Design notes on a minibinder for a pentapeptide repeat protein

The starting design is an 82-residue helical minibinder set against a pentapeptide repeat protein from Crocosphaera watsonii. Every structure and every rise or fall in binding described here is computed, and none has been checked by experiment.

Target sequence: MPTFLHRVNLQKSNLKQSNLQGAWLVDAQLMEANLQETNFNYANLKGANLAGANLTHSRLDSAVLEQVNFCGTIMSNGAISLKGCSVQGIYDFSPNNYRKHYSINRSFD

Starting binder sequence: SDGDVDFAKELFDVMGELAEEHPHVFDELMRKIMKYKEQGAEELTLDEMEQILEEIGEEFDDEDVQEKVKIMIELLEKMKAQ

Here is the predicted structure of the unmutated complex.
């Protein structure tokens, strides 16, 4: 049964060991989410933002991954993805993006 | 212990602190990472990231930078154990 999560905001959520097989996750916001051991087989993740997410031991067989931002994502094999990272720092590795993101999510004195 | 802790989130939190408190060090860290991408890499192993952080620790004598580098390397080691 497909789970409809179109454009859902799941940033920094803990979804470890979730079953999202066949889920509709187009344009989902999953930045820095804990997705360890999550089943995404046959899921549609087109346009999703997975920057900084943890996909260790996840399954992605036959998932639609077009236009996914994987910058800084821990992939299912444990490696750190550079796919979607920009030389101009438009994606999460620029100092400006990190400072804005960090200031919003944590108090800095 | 059983892998419920998200060490990757903690790693990115410390990296964000580095970016805010030591922007020139963060710029050099990003330059080293992007050099891998420019050479065609689509990913870094945790060992490669650890090596990059060790280089940063060797290049900058600031004690807070040294502390953050040590913490990030320890988190990478915990991630490798999961």
């Amino acid at each position: 049964m497909p789970t409809f999560l179109h454009r859902v905001n799941l940033q920094k959520s803990n979804l470890k060991q979730s079953n999202l097989q066949g889920a509709w996750l187009v344009d989902a916001q999953l930045m820095e989410a804990n997705l360890q051991e999550t089943n995404f087989n046959y899921a549609n993740l087109k346009g999703a933002n997975l920057a900084g997410a943890n996909l260790t031991h996840s399954r992605l067989d036959s998932a639609v991954l077009e236009q996914v931002n994987f910058c800084g994502t821990i992939m299912s094999n444990g490696a750190i993805s550079l796919k979607g990272c920009s030389v101009q720092g438009i994606y999460d590795f620029s100092p400006n993006n990190y400072r804005k993101h960090y200031s919003i999510n944590r108090s800095f004195d | 212990s059983d892998g419920d802790v998200d060490f990757a989130k903690e790693l990115f939190d410390v990296m964000g602190e580095l970016a805010e408190e030591h922007p020139h060090v963060f710029d050099e860290l990003m330059r080293k990472i992007m050099k891998y991408k420019e050479q065609g890499a689509e990913e870094l192993t945790l060992d490669e990231m650890e090596q990059i952080l060790e280089e940063i620790g060797e290049e900058f004598d600031d004690e807070d930078v040294q502390e953050k580098v040590k913490i990030m390397i320890e988190l990478l080691e915990k991630m490798k154990a999961q």

The binder's opening loop makes polar contacts with target Lys16 and Asn54. Helix 1 lays Ala8 and Phe12 over target Gly52, Asn54, Gly72 and Ile74, while helix 2 meets target Leu82, Cys85 and the stretch around Phe93. In the next loop, Glu42 and Leu44 pair backbone to backbone with target Leu82 and Ile80. Helix 3 covers that same Ile80, and helix 4 reaches target Ile74.

The first design swaps binder Phe12 to Thr. The original ring lies on target Gly52 and Gly72. Predicted affinity decreases sharply, and the binder can no longer be placed reliably. Glycines leave their backbone exposed, and a short, branched threonine probably cannot cover that surface as a flat ring does. The starting design remains the current lead.

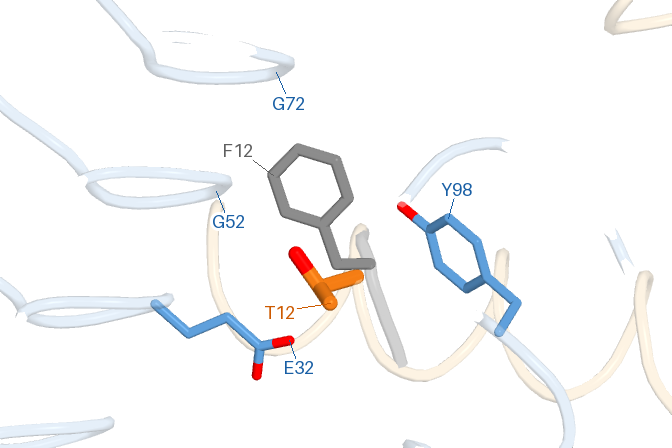
Binder Phe12 to Thr, overlaid on the earlier pose, with the old side chain gray, the new one orange, and target Glu32, Gly52, Gly72 and Tyr98 blue. Throughout, dashed lines are the polar contacts of just the one model drawn; the discussion ignores those that don't recur across predictions.

The next design combines binder Asp6 to Gln, Glu17 to Phe and Glu43 to Trp. Asp6 rests on target Asn34 and hydrogen bonds to target Asn54, Glu17 grazes target Tyr102, and Glu43 lies against target Ala79. The set is predicted to be very harmful. No dependable pose emerges, so a disturbed polar contact cannot be told apart from trouble fitting the new rings.

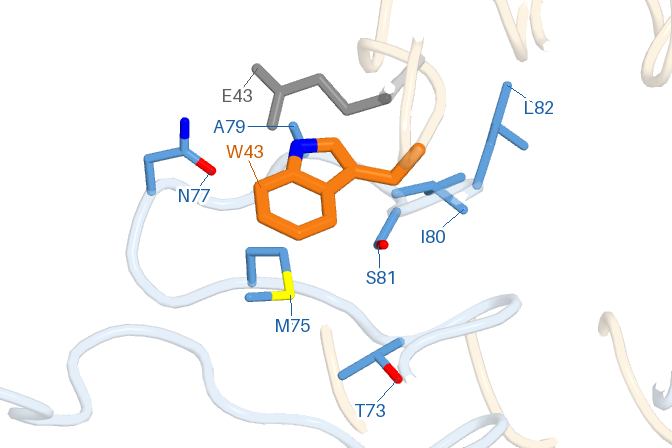
Binder Glu43 to Trp, overlaid on the earlier pose near target Ala79, Ile80 and Ser81.

Binder Asp6 to Met, Ala19 to Leu and Glu43 to Met go in together. Asp6 meets target Asn34 and Asn54, the Ala19 backbone hydrogen bonds to target Arg99, and Glu43 touches target Ala79. This is expected to hurt badly, and the binder's position becomes uncertain. Methionine cannot reproduce the aspartate's hydrogen bond, which may be part of the cost.

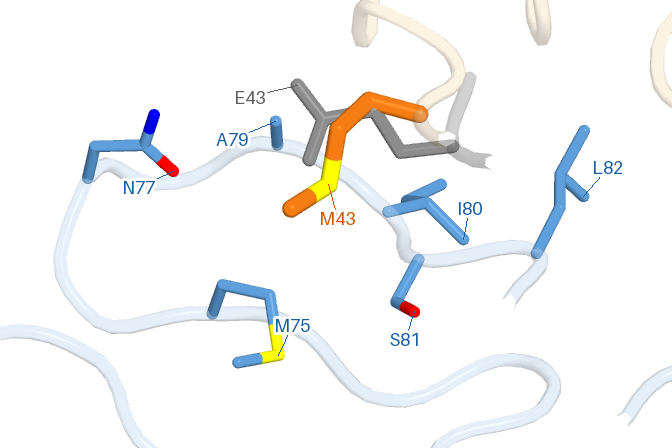
Binder Glu43 to Met beside target Met75, Ala79 and Ile80.

Another design carries binder Phe26 to Leu, Lys37 to Phe and Gln82 to His. Phe26 nestles among target Phe93, Ser94, Pro95 and Tyr98. Lys37 lies along target Leu82 and Cys85, hydrogen bonding to the leucine's backbone, and Gln82 skims target Gln36 and His57. The swaps are predicted to impair binding severely, leaving no trustworthy pose. Losing either the ring at 26 or the amine at 37 could contribute.

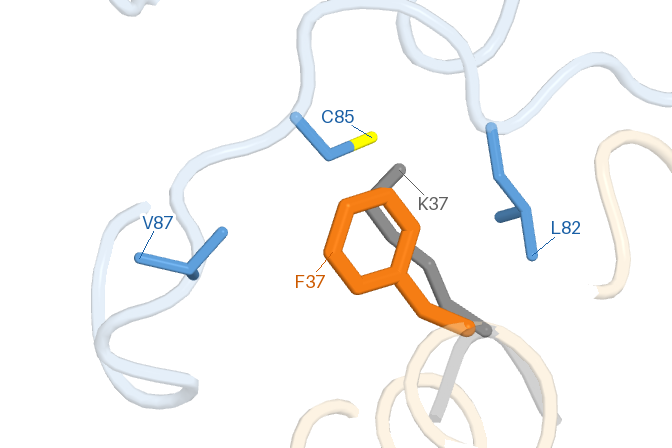
Binder Lys37 to Phe with target Leu82, Cys85 and Val87.

Next come binder Ala19 to Gly, Tyr36 to Arg and Glu42 to Asn. Ala19 bonds through its backbone to target Arg99, Tyr36 brushes target Leu82, and Glu42 pairs with that leucine's backbone. The combination is predicted to be harmless but brings no gain, so it is not kept. In a shifted pose, Gly19 just reaches target Lys100, Arg36 has no lasting partner, and Asn42 retains the backbone bond, which presumably does not require a glutamate side chain.

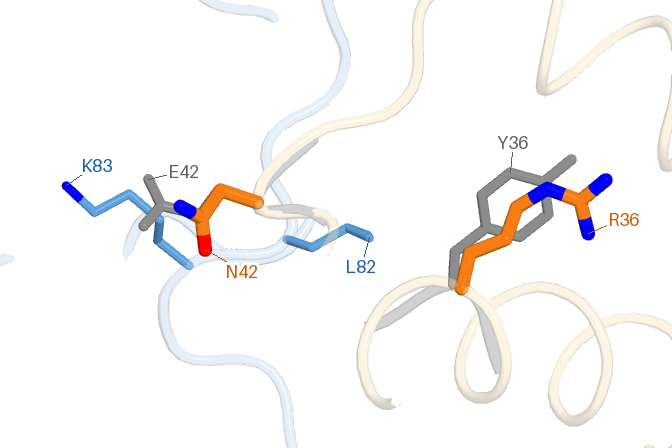
Binder Glu42 to Asn and Tyr36 to Arg near target Leu82 and Lys83.

Binder Phe26 to Leu is now joined by Asp27 to Asn and Glu43 to Gly. Phe26 sits in the patch around target Phe93, Asp27 lightly touches target Pro95, and Glu43 rests on target Ala79. Predicted affinity decreases steeply, and the complex cannot be modelled with confidence. Leucine may underfill the patch, or glycine may loosen the backbone-pairing loop, but neither is tested alone.

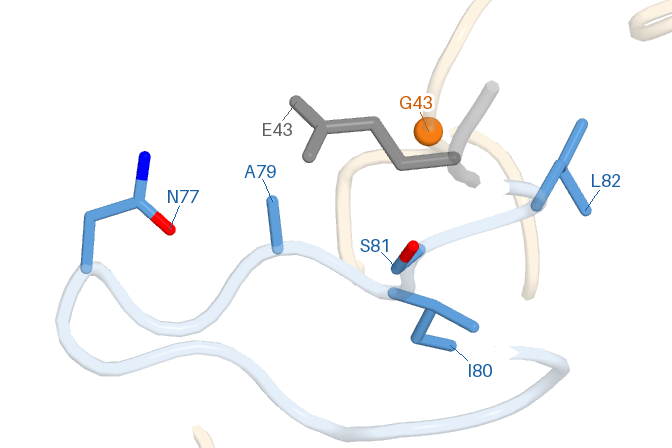
Binder Glu43 to Gly beside target Ala79, Ile80, Ser81 and Leu82.

A single swap, Gln82 to Asn, shortens the binder's terminal residue, which makes only glancing contact with target Gln36 and His57. Predicted affinity stays about level, and the current lead stands. The pose moves and Asn82 gains a backbone hydrogen bond to target His57. A bond at a flexible chain end may simply be worth little.

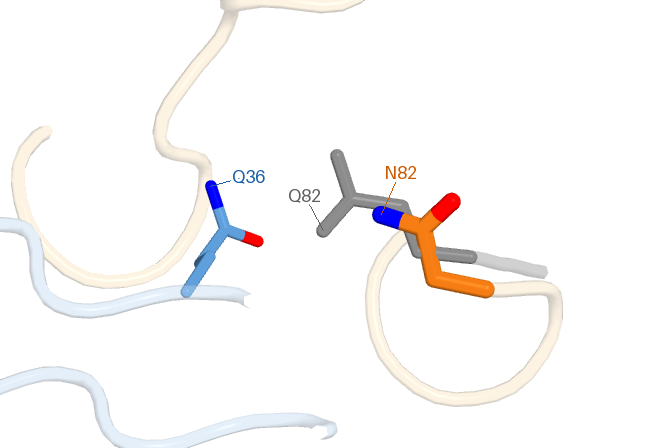
Binder Gln82 to Asn near target Gln36.

In helix 3, binder Met49 to Trp replaces a side chain that leans on target Ile80. The swap is expected to hurt. Trp49 still touches Ile80, so the contacts do not explain the loss. A flexible methionine may fit around the branched isoleucine better than a rigid indole.

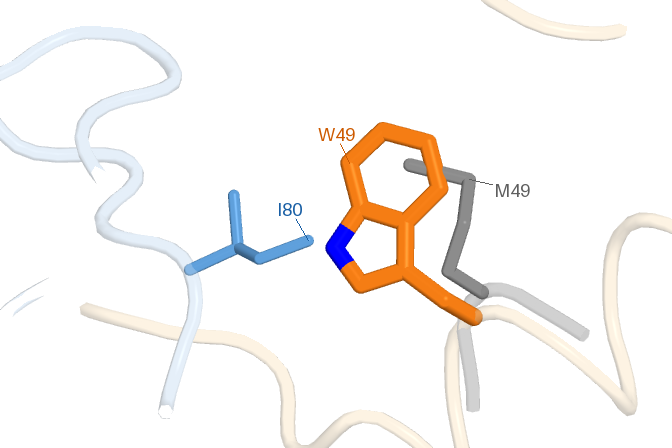
Binder Met49 to Trp against target Ile80.

The following design has binder Asp6 to Ser, Met34 to Leu and Gln82 to Tyr. Asp6 engages target Asn34 and Asn54, Met34 grazes target Ser86 and Val87, and Gln82 skims target Gln36 and His57. Together they are predicted to be harmful. The pose shifts, yet Ser6 and Leu34 keep the old contacts, while Tyr82 hydrogen bonds to target Gln36 and lies on target Thr56 and His57. Nothing in these contacts accounts for the decline.

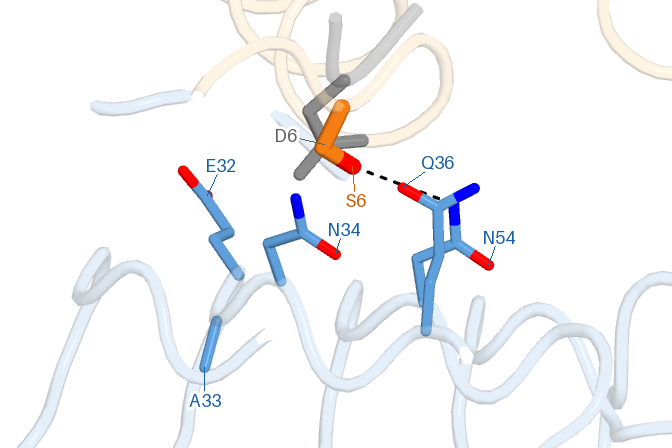
Binder Asp6 to Ser with target Asn34, Gln36 and Asn54.

Binder Asp4 to Trp, Gly16 to Val and Met79 to Ile are tried as a group. Asp4 forms a salt bridge with target Lys16, Gly16 just meets target Tyr98, and Met79 covers target Ile74. The group is predicted to impair binding greatly, and no reliable placement is found. Tryptophan cannot make the salt bridge, and beta-branched residues tend to suit helices poorly, so several causes are plausible.

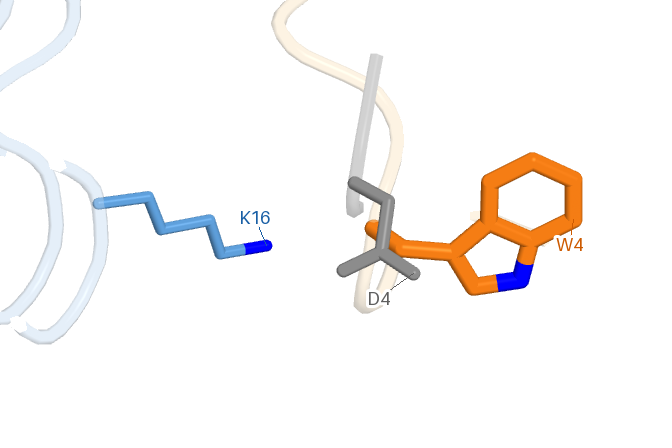
Binder Asp4 to Trp beside target Lys16.

The next swaps are binder Asp2 to Glu, Phe26 to Tyr and Glu42 to Arg. Asp2 has no stable partner, Phe26 occupies the patch around target Phe93, and Glu42 pairs with the backbone of target Leu82. This design is expected to hurt a great deal, and its pose is too uncertain to read. Arginine would bring positive charge near target Lys83, one possible cause that is not isolated here.

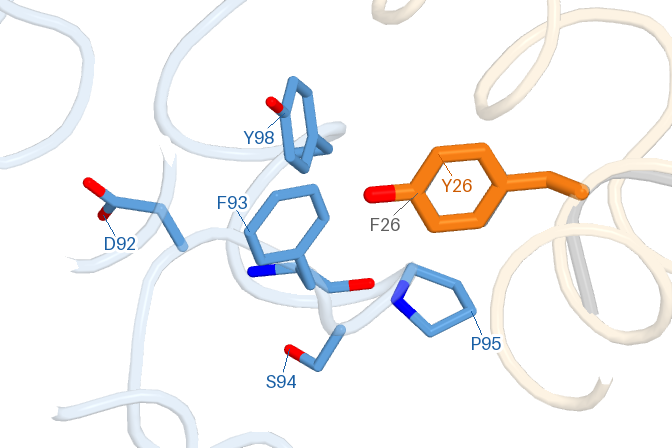
Binder Phe26 to Tyr, overlaid on the earlier pose among target Phe93, Ser94, Pro95 and Tyr98.

Binder Leu46 to Met alters another helix 3 residue resting on target Ile80. It is predicted to be harmless, without benefit, and is set aside. The binder resettles with Met46 against target Gly78, apparently trading one modest contact for another.

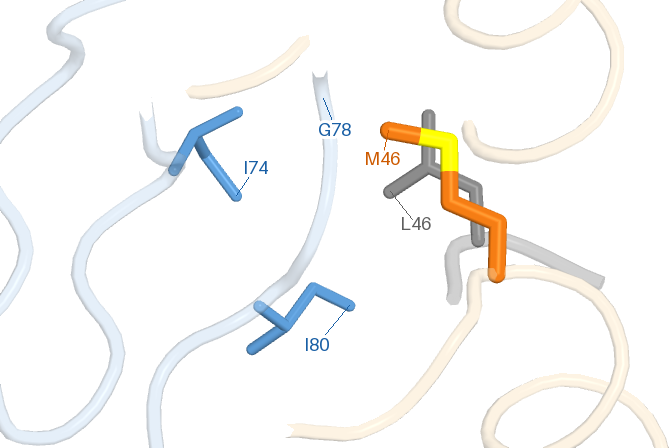
Binder Leu46 to Met with target Ile74, Gly78 and Ile80.

Binder Asp13 to Trp replaces a carboxylate lying close to the like charge of target Glu32. Predicted affinity hardly moves, so the current lead is unchanged. Trp13 finds no steady contact in the adjusted pose, although binder Met34 now meets target Cys85. The repulsion was probably a minor burden.

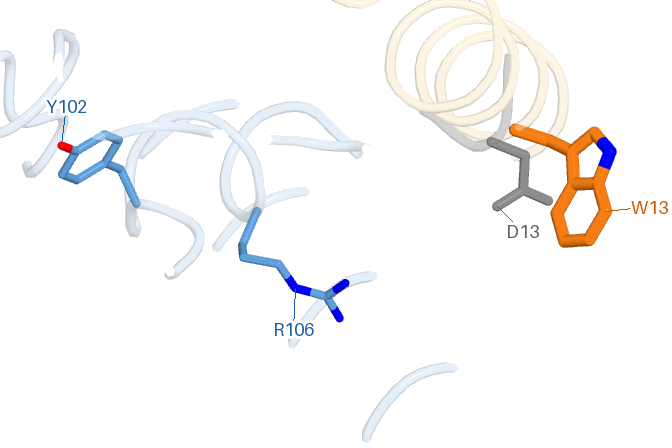
Binder Asp13 to Trp with target Tyr102 and Arg106.

Binder Phe12 to Tyr changes the ring lying over target Gly52 and Gly72. Predicted affinity increases, and this design becomes the current lead. Tyr12 covers both glycines and adds a hydrogen bond to the backbone of target Gly72, while binder Met34 gains contact with target Gly89. The hydroxyl likely makes use of exposed backbone without giving up the flat packing that threonine could not supply.

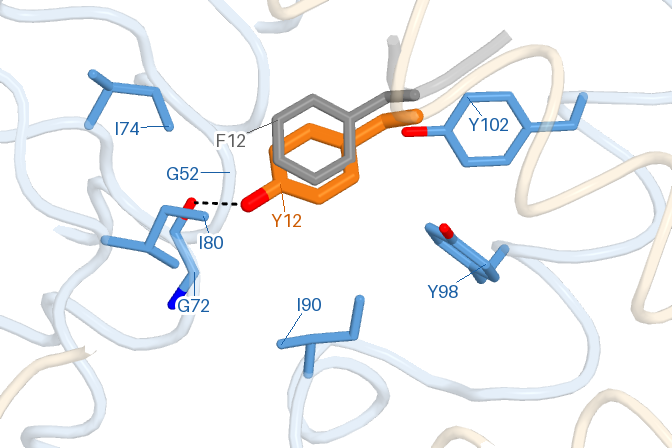
Binder Phe12 to Tyr with target Gly52, Gly72 and Ile74.

With Tyr12 carried forward, binder Gly16 to Asp adds a side chain where there was only faint contact with target Tyr98. It is expected neither to help nor to hurt, and is not retained. The pose shifts, and Asp16 hydrogen bonds to target Ser94 but sits near the negative target Glu32. Binder Met34 also leaves target Gly89, so gains and losses may cancel.

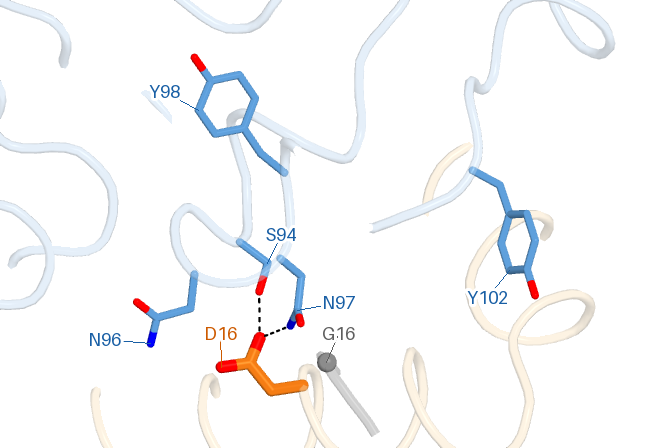
Binder Gly16 to Asp near target Ser94, Tyr98 and Tyr102.

Binder Ala19 to Ser, Glu43 to His and Leu46 to Trp follow. In the current lead, Ala19 has no steady partner, Glu43 touches target Ala79, and Leu46 touches target Ile80. The trio is predicted to be strongly harmful. Ser19 stays free, His43 spreads across target Ala79, Ile80 and Ser81, and Trp46 reaches target Ile74, Gly78 and Ile80, bonding to the glycine's backbone. The added contacts leave the loss unexplained, though the altered pose suggests that bulk may displace the binder.

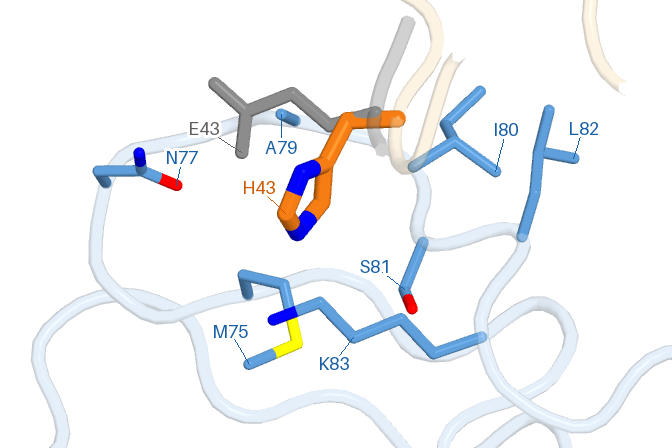
Binder Glu43 to His beside target Ala79, Ile80 and Ser81.

Another design brings binder Ala19 to Gly, Phe26 to Tyr and Glu42 to Asp. Ala19 is unengaged and Phe26 now only grazes target Tyr98. Glu42 pairs with the backbone of target Leu82 and lies against target Lys83, forming a salt bridge. The set is predicted to be helpful, and all three swaps enter the current lead. In the shifted pose, Gly19 remains free, Tyr26 brushes target Tyr91 and Ser94, and Asp42 keeps the backbone bond and packing but loses the salt bridge. These contacts do not explain the gain, and no one swap can take the credit.

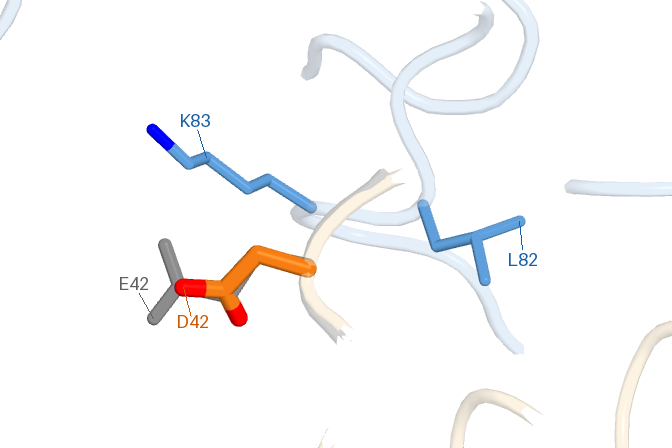
Binder Glu42 to Asp with target Leu82 and Lys83.

Binder Tyr12 to Phe is tested in this new background, where the tyrosine covers target Gly52, Gly72 and Phe93 and bonds to the Gly72 backbone. The swap is predicted to impair binding, so Tyr12 stays. Phe12 keeps the packing and adds target Pro95, but the hydrogen bond is gone. This supports the inference that the hydroxyl gives tyrosine its edge.

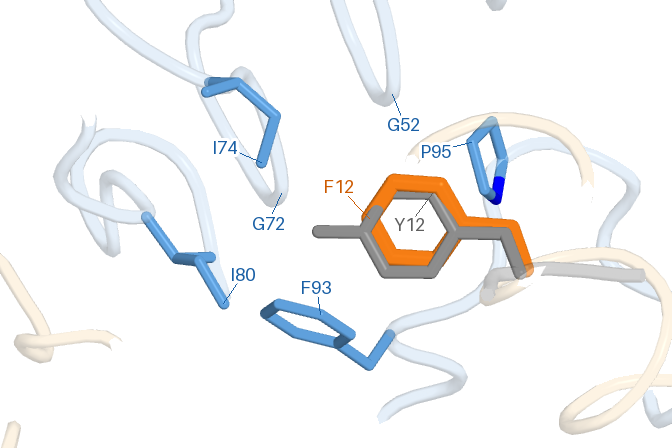
Binder Tyr12 to Phe with target Gly52, Gly72, Phe93 and Pro95.

The best design overall carries Phe12 to Tyr, Ala19 to Gly, Phe26 to Tyr and Glu42 to Asp. Its interface is modelled with confidence, and it is predicted to bind far better than the starting design.

Final binder sequence: SDGDVDFAKELYDVMGELGEEHPHVYDELMRKIMKYKEQGADELTLDEMEQILEEIGEEFDDEDVQEKVKIMIELLEKMKAQ

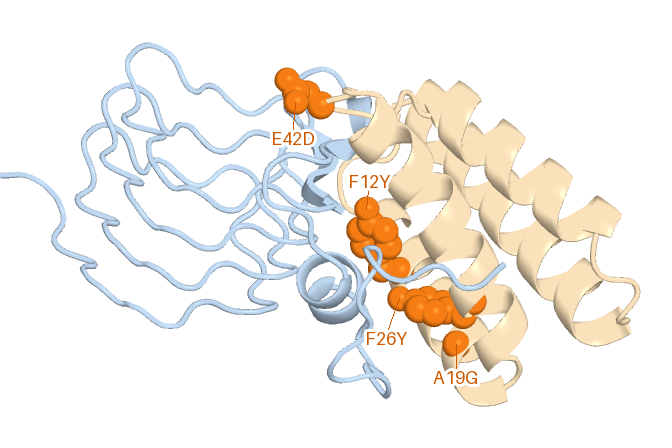
The whole final complex, with the target pale blue, the binder pale orange and the side chains that differ from the start as orange spheres.

For this target, the predictions most clearly favor an aromatic ring at binder position 12, lying over target Gly52 and Gly72. Tyrosine, with its bond to the target backbone, outranks phenylalanine in both backgrounds, and threonine falls far behind. The favored design also pairs the backbone of binder positions 42 and 44 with target Leu82 and Ile80, and covers target Ile74 and Ile80 with nonaromatic hydrophobic side chains from binder Ala8, Leu46, Met49 and Met79. Methionine is tolerated at 46.

Around this core, the favored design keeps binder Asp4 by target Lys16, Asp6 by target Asn54 and Lys37 by the backbone of target Leu82, although these are only ever changed alongside other swaps. Binder Gly19, Tyr26 and Asp42 are likewise supported only as a set, while single swaps at binder positions 13, 16 and 82 make little predicted difference. The predictions disfavor tryptophan at binder position 49 and every tested combination that replaces binder Asp6 or Glu43, and they give no reason to add bulk merely to touch more of the target.